Biochemist: The target is the regulatory protein BlaI: MIKNLTEAESAIMKKIWELNSPVTSSVLMGYFSEERGWKSQTVSTFLSRLVKKGFLSVKRCGAANEYTAVISESAYEQAGAREVIDRLYNGSVKNMIASLADCGAISDEEMDELKNWFSKR

The starting minibinder is: SAEELEAEFGLDFDDEDDHRAARQEARDAGDIEGAHILAALFALLKEAGGDEAIKRIYRKLIAEVLRRVRRKRREREEEERRRR

Computed backbone of the complex, before any changes:
């Protein structure tokens, strides 16, 4: 089960996935100092949490730490979609769709079309 | 219409780069569950293939989640303003 990311942790993972691991702490500190005004200790704390959560591995390379994404962005998205469907919708994609449709986003006829489509799969 | 939905969000719902941008918008708004729901809906949209009627229905559902994401973003921006 993939652990949840906070908004701050998600921002860091997004940047690491964009940069194609491994990524040094100094690169991340420079980016987030400019983007978010974060101090180096703040970035270091979030990186440590991400390692503890199993999202990153760390290796010391000379005077700097290098971080590698253990979980790919694709794998994270797939696992997250499954987890949401399992937890909130009892593993049922149809339940997810029904919940979204409760606000009237689709008509009863459109819901019937989806049910028919699912039965043919 | 599909053009009206896409124009509302500035997204091409058939473009995978825009799928990624939409999921990131949800994450940036703090709607992590919404990002995952979008991933599931975009996968279903692709699975619908050439069934334009089914694709139209999934686009409506994607639009509904995106409207929720943007409402959450506005609520966070208002909260941040009040803390000043």
């Amino acid at each position: 089960m993939i652990k949840n990311l906070t908004e701050a942790e998600s921002a860091i993972m997004k940047k690491i996935w964009e940069l194609n691991s491994p990524v040094t702490s100094s690169v991340l500190m420079g980016y987030f100092s400019e983007e978010r005004g974060w101090k180096s200790q703040t970035v270091s704390t979030f990186l440590s949490r991400l390692v503890k959560k199993g999202f990153l591995s760390v290796k010391r390379c000379g005077a700097a730490n290098e971080y590698t994404a253990v979980i790919s962005e694709s794998a994270y998205e797939q696992a997250g979609a499954r987890e949401v469907i399992d937890r909130l919708y009892n593993g049922s994609v149809k339940n997810m769709i029904a919940s979204l449709a409760d606000c009237g986003a689709i008509s009863d006829e459109e819901m019937d079309e989806l049910k028919n489509w699912f039965s043919k799969r | 219409s599909a053009e009206e939905l896409e124009a509302e969000f500035g997204l091409d719902f058939d473009d995978e780069d825009d799928h990624r941008a939409a999921r990131q918008e949800a994450r940036d708004a703090g709607d992590i569950e919404g990002a995952h729901i979008l991933a599931a809906l975009f996968a279903l949209l692709k699975e619908a293939g050439g069934d334009e009627a089914i694709k139209r229905i999934y686009r409506k559902l994607i639009a509904e989640v995106l409207r929720r994401v943007r409402r959450k973003r506005r609520e966070r921006e208002e909260e941040e303003r009040r803390r000043r």

Structural biologist: All structures and binding outcomes here are computer predictions, not measurements.

Biochemist: What happens with the binder substitutions p.Ile54Leu and p.Tyr58Ile?

Structural biologist: The pair scores far below the starting design, which remains our baseline. Both original residues, on helix 4, pack against target Leu114 and Trp117, and Ile54 also meets target Glu113. The variant has no reliable pose, but hydrophobicity alone seems insufficient here.

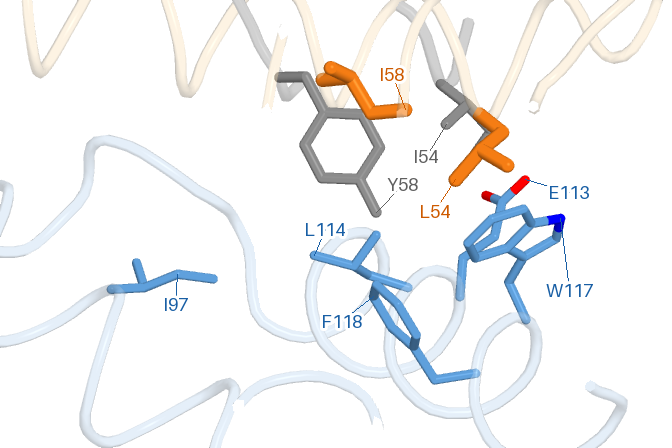
Substitutions p.Ile54Leu and p.Tyr58Ile, with old side chains gray, new ones orange, and target residues including Leu114 and Trp117 blue. Dashes in these pictures mark polar contacts in a single prediction; some don't hold up in repeat predictions, and the text doesn't count them.

Biochemist: And p.Leu44Ile with p.Arg76Lys?

Structural biologist: Predicted binding is weaker. Binder Leu44, on helix 3, lies against target Val93 and Trp117, while Arg76 only grazes target Glu7. Isoleucine's earlier branching may fit poorly, but there is no dependable pose to check.

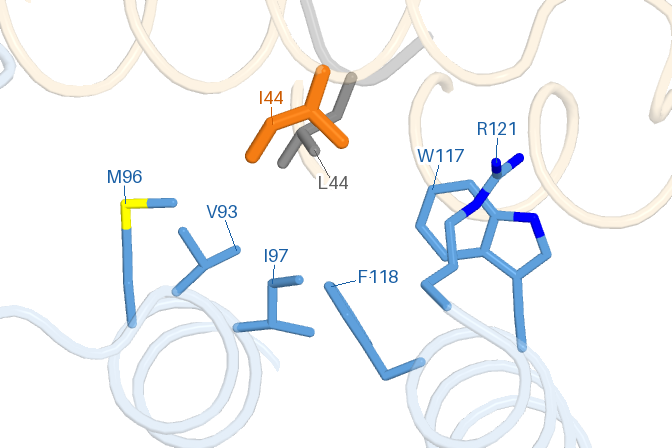
Substitution p.Leu44Ile near target Val93 and Trp117.

Biochemist: What about p.His36Phe?

Structural biologist: It scores above the baseline and replaces it. On helix 3, histidine touches target Tyr76, Gly80 and Val84; phenylalanine keeps these and adds Glu77 and Ala81. The larger, nonpolar ring probably fills the space over the small glycine and alanine. Binder Gln24 meanwhile loses its packing against target Lys14.

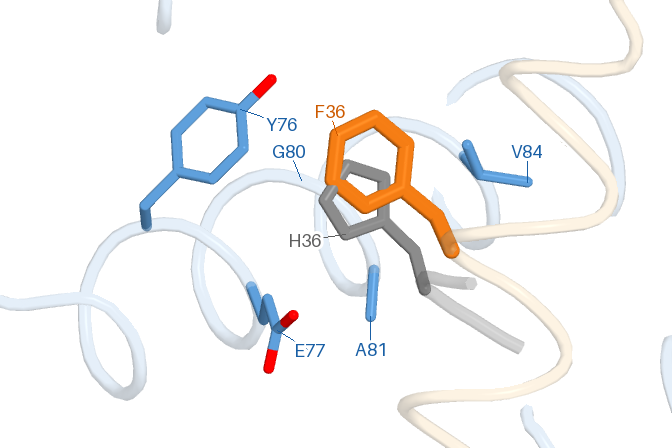
Substitution p.His36Phe with target Tyr76, Gly80, Ala81 and Val84.

Biochemist: How do p.Phe36His and p.Tyr58Leu fare?

Structural biologist: They score below the baseline. Histidine retains only target Val84, and leucine keeps target Leu114 but loses Trp117. Binder Lys60 also stops packing against target Glu110. Since this undoes the previous gain, leucine's own effect is unclear.

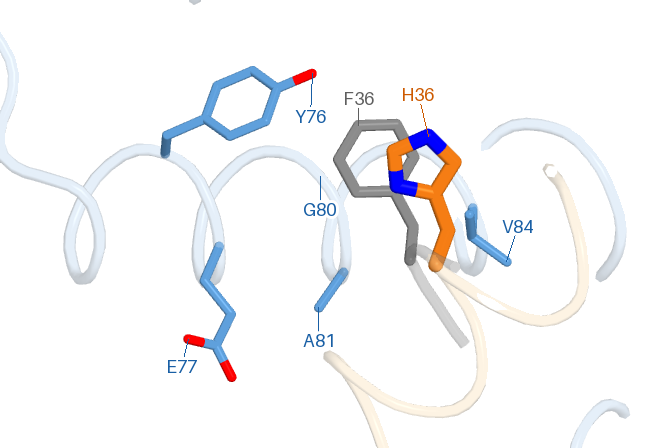
Substitution p.Phe36His facing target Tyr76 and Val84.

Biochemist: Next, p.Ala39Lys with p.Ile54Lys?

Structural biologist: Predicted binding is much weaker, with no trustworthy pose. Binder Ala39 originally just brushes target Glu77, while Ile54 sits against target Leu114 and Trp117. Putting a charge on that hydrophobic patch could be costly, though neither substitution is isolated.

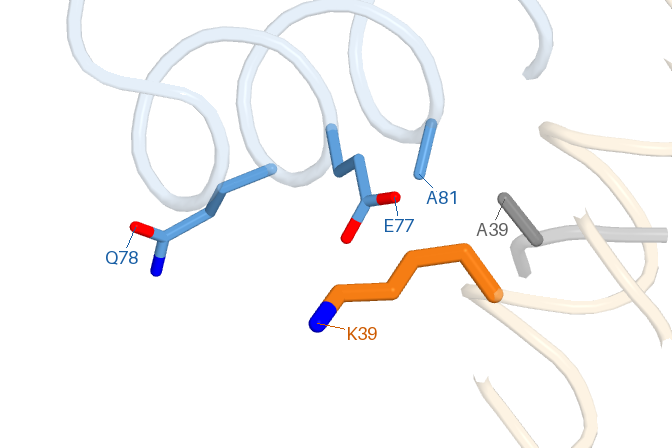
Substitution p.Ala39Lys beside target Glu77, Gln78 and Ala81.

Biochemist: What do p.Phe36Ile and p.Ala40Val do?

Structural biologist: This step scores below the baseline. Binder Val40 keeps target Met96 and adds Ile85 and Val93. Binder Ile36 also reaches Ile85, but gives up target Tyr76, Glu77 and Gly80, and binder Glu33 loses its salt bridge to target Arg87. The new packing apparently cannot compensate.

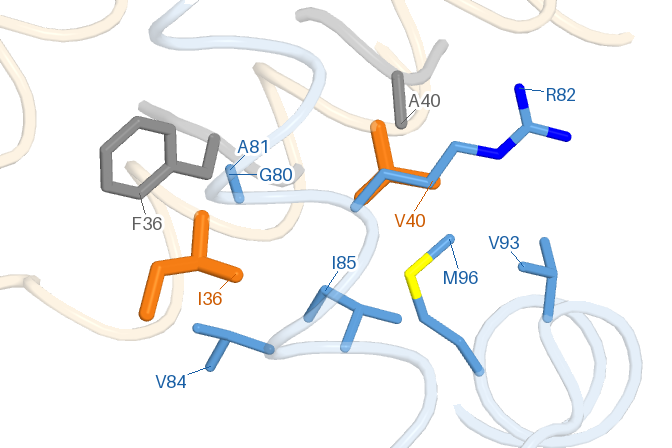
Substitutions p.Phe36Ile and p.Ala40Val near target Val84, Ile85 and Met96.

Biochemist: And p.Arg23Lys with p.Gln24Phe?

Structural biologist: Predicted binding is stronger, so both helix 2 substitutions join Phe36 in the baseline. Lys23 preserves the salt bridge to target Glu77. Phe24 rests against target Lys14, which glutamine hardly reaches, plausibly using lysine's hydrocarbon stem. Binder Arg20 also gains a hydrogen bond to that lysine's backbone and a salt bridge to target Glu18.

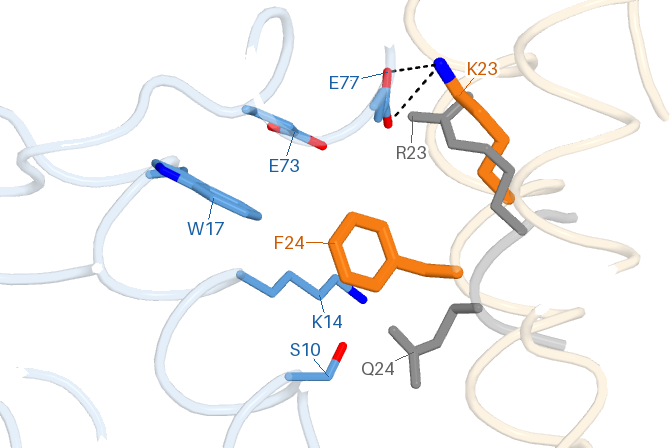
Substitutions p.Arg23Lys and p.Gln24Phe with target Lys14 and Glu77.

Biochemist: What comes of p.Ala48Leu and p.Glu64Ile?

Structural biologist: Together they score below the baseline. Binder Leu48 packs against target Trp117, but binder Leu44 and Glu47 lose that contact, suggesting crowding. On helix 4, Ile64 gives up glutamate's packing against target loop residues Cys103 and Ala105. Either change could be responsible.

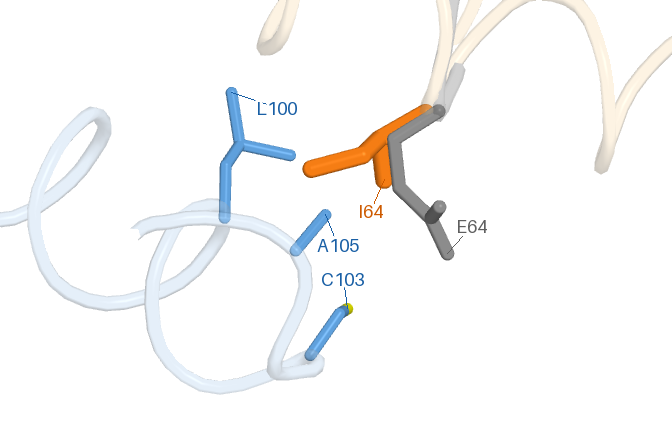
Substitution p.Glu64Ile beside target Leu100, Cys103 and Ala105.

Biochemist: How about p.Ile32Pro?

Structural biologist: It scores about level with the baseline and is not kept. Neither residue makes lasting contact with the target, which may explain the tolerance. Neighbouring binder Glu33 trades target Leu88 for Val84.

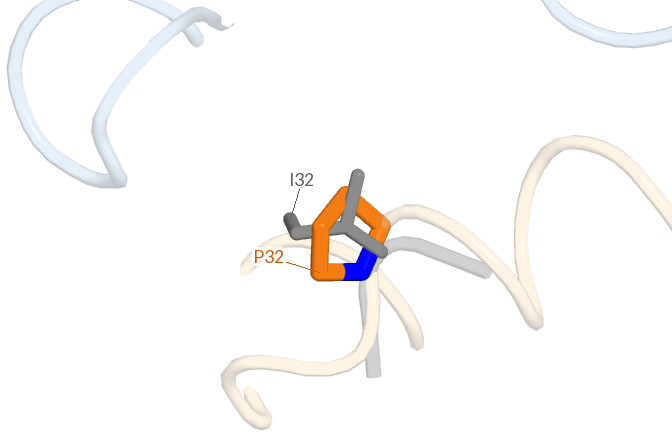
Substitution p.Ile32Pro, with no target residue near enough to draw.

Biochemist: And p.Phe24Gln with p.Phe36His?

Structural biologist: Predicted binding is far weaker. Binder Gln24 still touches target Lys14, but binder Arg20 loses its links to target Lys14 and Glu18. Histidine misses target Glu77 and Ala81. This reverses contacts gained earlier, supporting a role for the two phenyl rings.

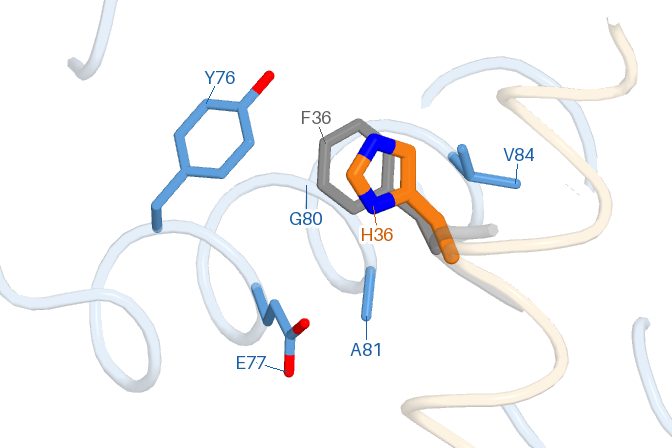
Substitution p.Phe36His near target Glu77, Gly80 and Ala81.

Biochemist: What about p.Phe24Leu and p.Phe36Ile at the same positions?

Structural biologist: They score far below the baseline. Leucine has no persistent target contact, isoleucine holds only target Ala81 and Val84, and binder Arg20 again loses those links. These aliphatic side chains seem to lack the rings' reach.

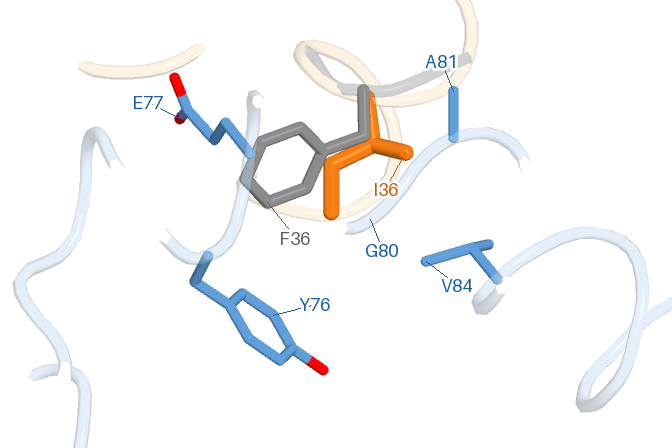
Substitution p.Phe36Ile near target Ala81 and Val84, with the old binder overlaid on the new pose.

Biochemist: Next, p.Glu47Lys with p.Ile54Leu?

Structural biologist: Predicted binding weakens. Binder Glu47 forms a salt bridge with target Arg121, whereas lysine brings two positive charges together. Binder Leu54 keeps target Leu114 and Trp117 but loses Glu113, and binder Tyr58 comes away from Trp117. Repulsion and looser packing may both contribute.

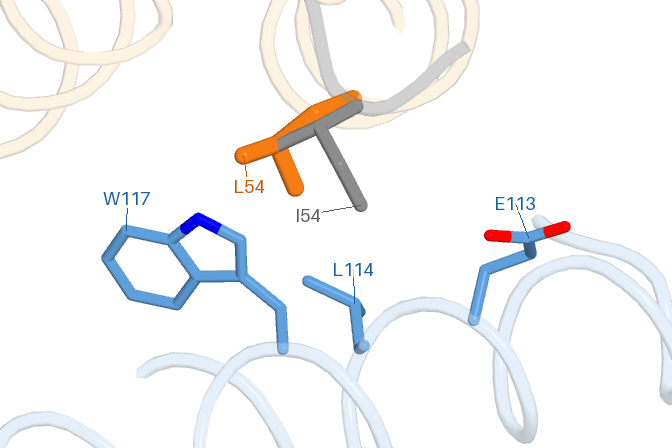
Substitution p.Ile54Leu with target Glu113, Leu114 and Trp117.

Biochemist: What does p.Leu44Tyr do?

Structural biologist: Predicted binding is essentially unchanged, so leucine stays. Tyrosine exchanges target Trp117 for Val93 and Phe118. Binder Arg68 gains a hydrogen bond to the backbone of target Leu100, while binder Leu41 and Leu61 lose their packing there. Gains and losses may cancel.

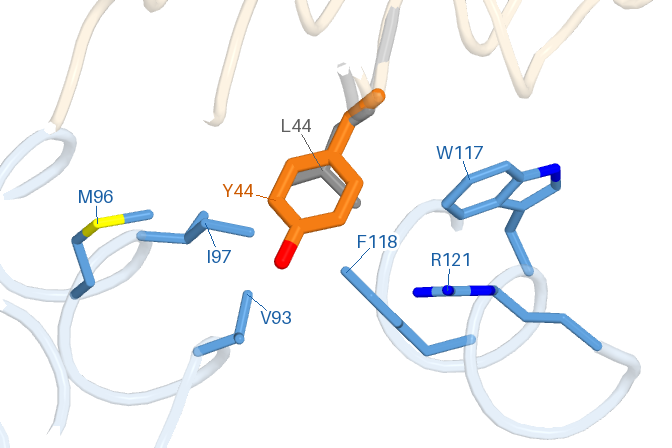
Substitution p.Leu44Tyr among target Val93, Trp117 and Phe118.

Biochemist: And p.Phe36Val with p.Leu61Ser?

Structural biologist: This step falls far below the baseline and yields no reliable pose. Binder Leu61 normally nestles against target Ile97, Leu100 and Ile106. Small, polar serine probably covers that nonpolar surface poorly, while valine removes the ring at 36, so two patches may suffer together.

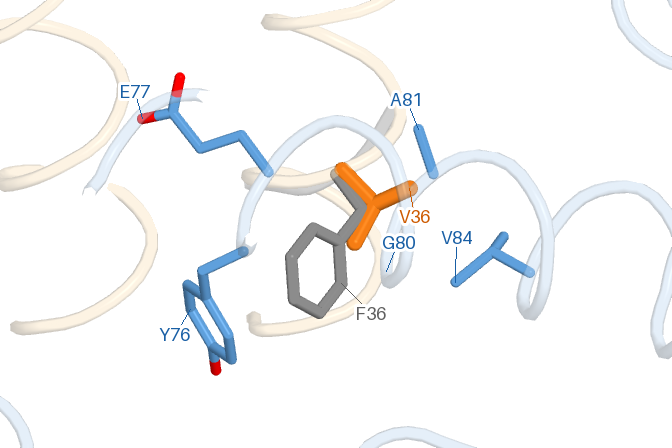
Substitution p.Phe36Val near target Gly80 and Val84, with the variant overlaid on the earlier pose.

Biochemist: How do p.His19Gln and p.Leu45Phe fare?

Structural biologist: They score above the baseline, and both carry forward. Neither position, on helices 2 and 3 respectively, touches the target consistently before or after. Binder Ala48 gains packing against target Trp117, perhaps through an indirect adjustment, but the contacts do not really explain the gain.

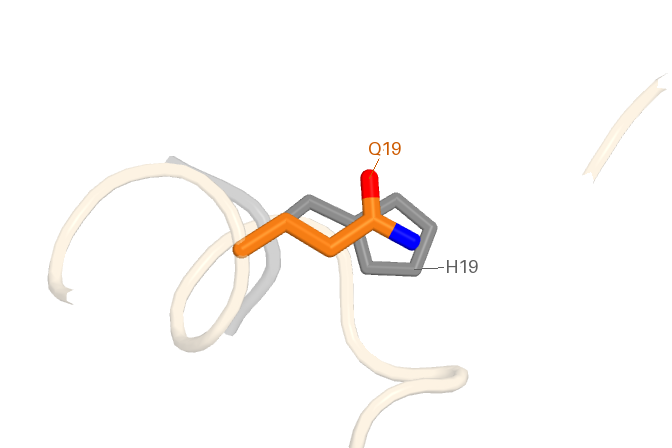
Substitution p.His19Gln, with no target residue within drawing range.

Biochemist: What about p.Phe24Leu alone?

Structural biologist: Predicted binding is weaker. Leucine loses target Lys14, binder Arg20 loses its links to target Lys14 and Glu18, and binder Arg27 now sits near that lysine's like charge. This isolates position 24 and suggests its ring also helps organize neighbouring polar contacts.

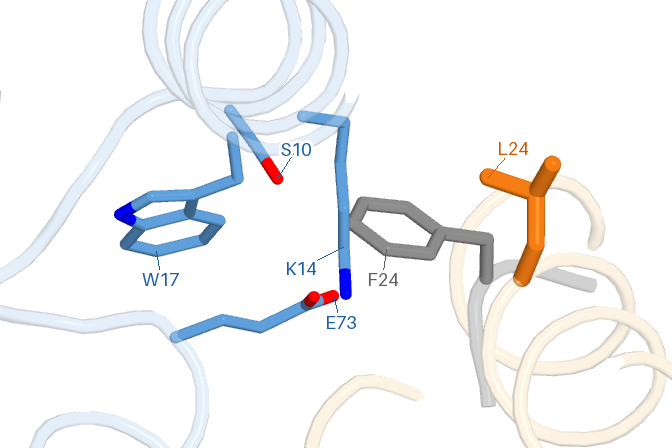
Substitution p.Phe24Leu beside target Lys14 and Trp17.

Biochemist: And p.Tyr58Gly with p.Glu64Tyr?

Structural biologist: The pair scores far below the baseline. Binder Tyr64 keeps target Cys103 and Ala105 and adds Leu100, but Gly58 abandons target Leu114 and Trp117. Glycine also tends to destabilize helices, making it the likelier cause, although it is not tested alone.

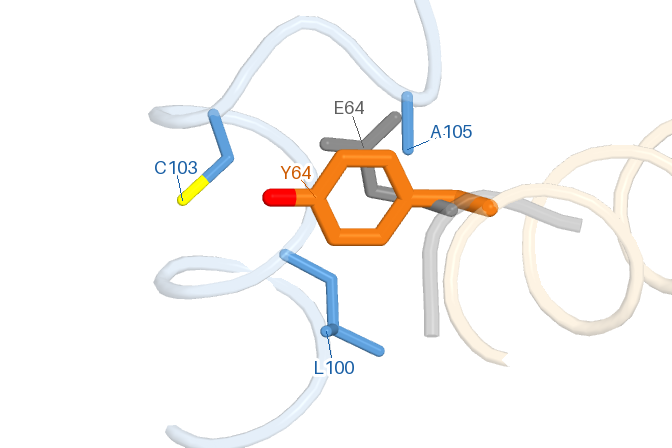
Substitution p.Glu64Tyr with target Leu100, Cys103 and Ala105.

Biochemist: What happens with p.Arg27Asn and p.Phe36Ile?

Structural biologist: Predicted binding is much weaker. Binder Arg27 hydrogen-bonds to target Ser10 and Tyr76, whereas the shorter asparagine holds neither. Isoleucine also loses target Tyr76 and Glu77, and binder Arg20 loses its salt bridge to target Glu18. The two substitutions' shares cannot be separated.

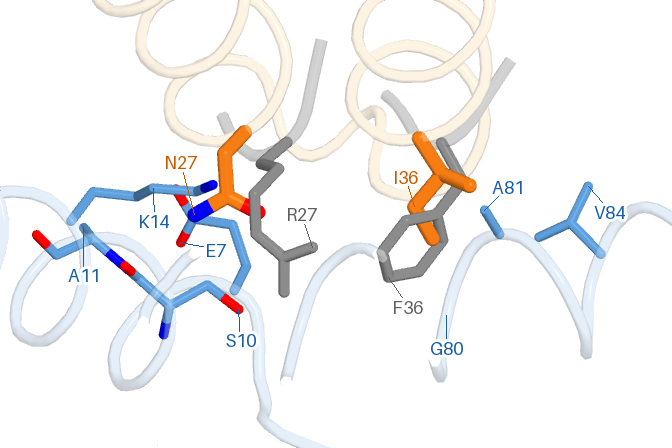
Substitutions p.Arg27Asn and p.Phe36Ile near target Ser10, Gly80 and Val84.

Biochemist: Which design is best overall?

Structural biologist: The one carrying p.His19Gln, p.Arg23Lys, p.Gln24Phe, p.His36Phe and p.Leu45Phe. It scores far above the start and has a confidently predicted interface. Its sequence is: SAEELEAEFGLDFDDEDDQRAAKFEARDAGDIEGAFILAALFALFKEAGGDEAIKRIYRKLIAEVLRRVRRKRREREEEERRRR

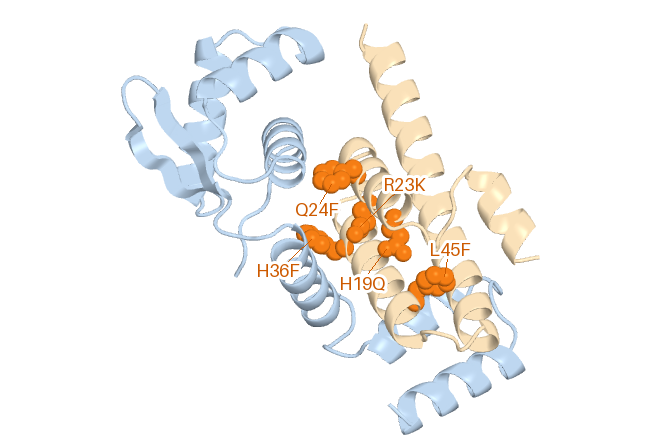
The final complex, with the target pale blue, the binder pale orange, and side chains differing from the start as orange spheres.

Biochemist: So what does this target want from a binder?

Structural biologist: The predictions most clearly favor two phenylalanines: binder position 36 over target Gly80 and Ala81, and position 24 against target Lys14. Nearby, they favor long, positive side chains, with Arg20 and Lys23 pairing with target glutamates and Arg27 reaching target Ser10 and Tyr76.

On evidence from paired substitutions, they also favor binder Ile54 and Tyr58 against target Leu114 and Trp117, hydrophobic Leu61 against target Ile97, Leu100 and Ile106, and acidic Glu47 opposite target Arg121. Binder Gln19 and Phe45 are favored together for unclear reasons, while position 32 tolerates proline and 44 tolerates tyrosine.

The predictions argue against smaller side chains at binder positions 24, 27, 36, 58 and 61, and against positive charge at 47 or 54. Even swapping one hydrophobic residue for another calls for care, because shape appears to matter alongside chemistry.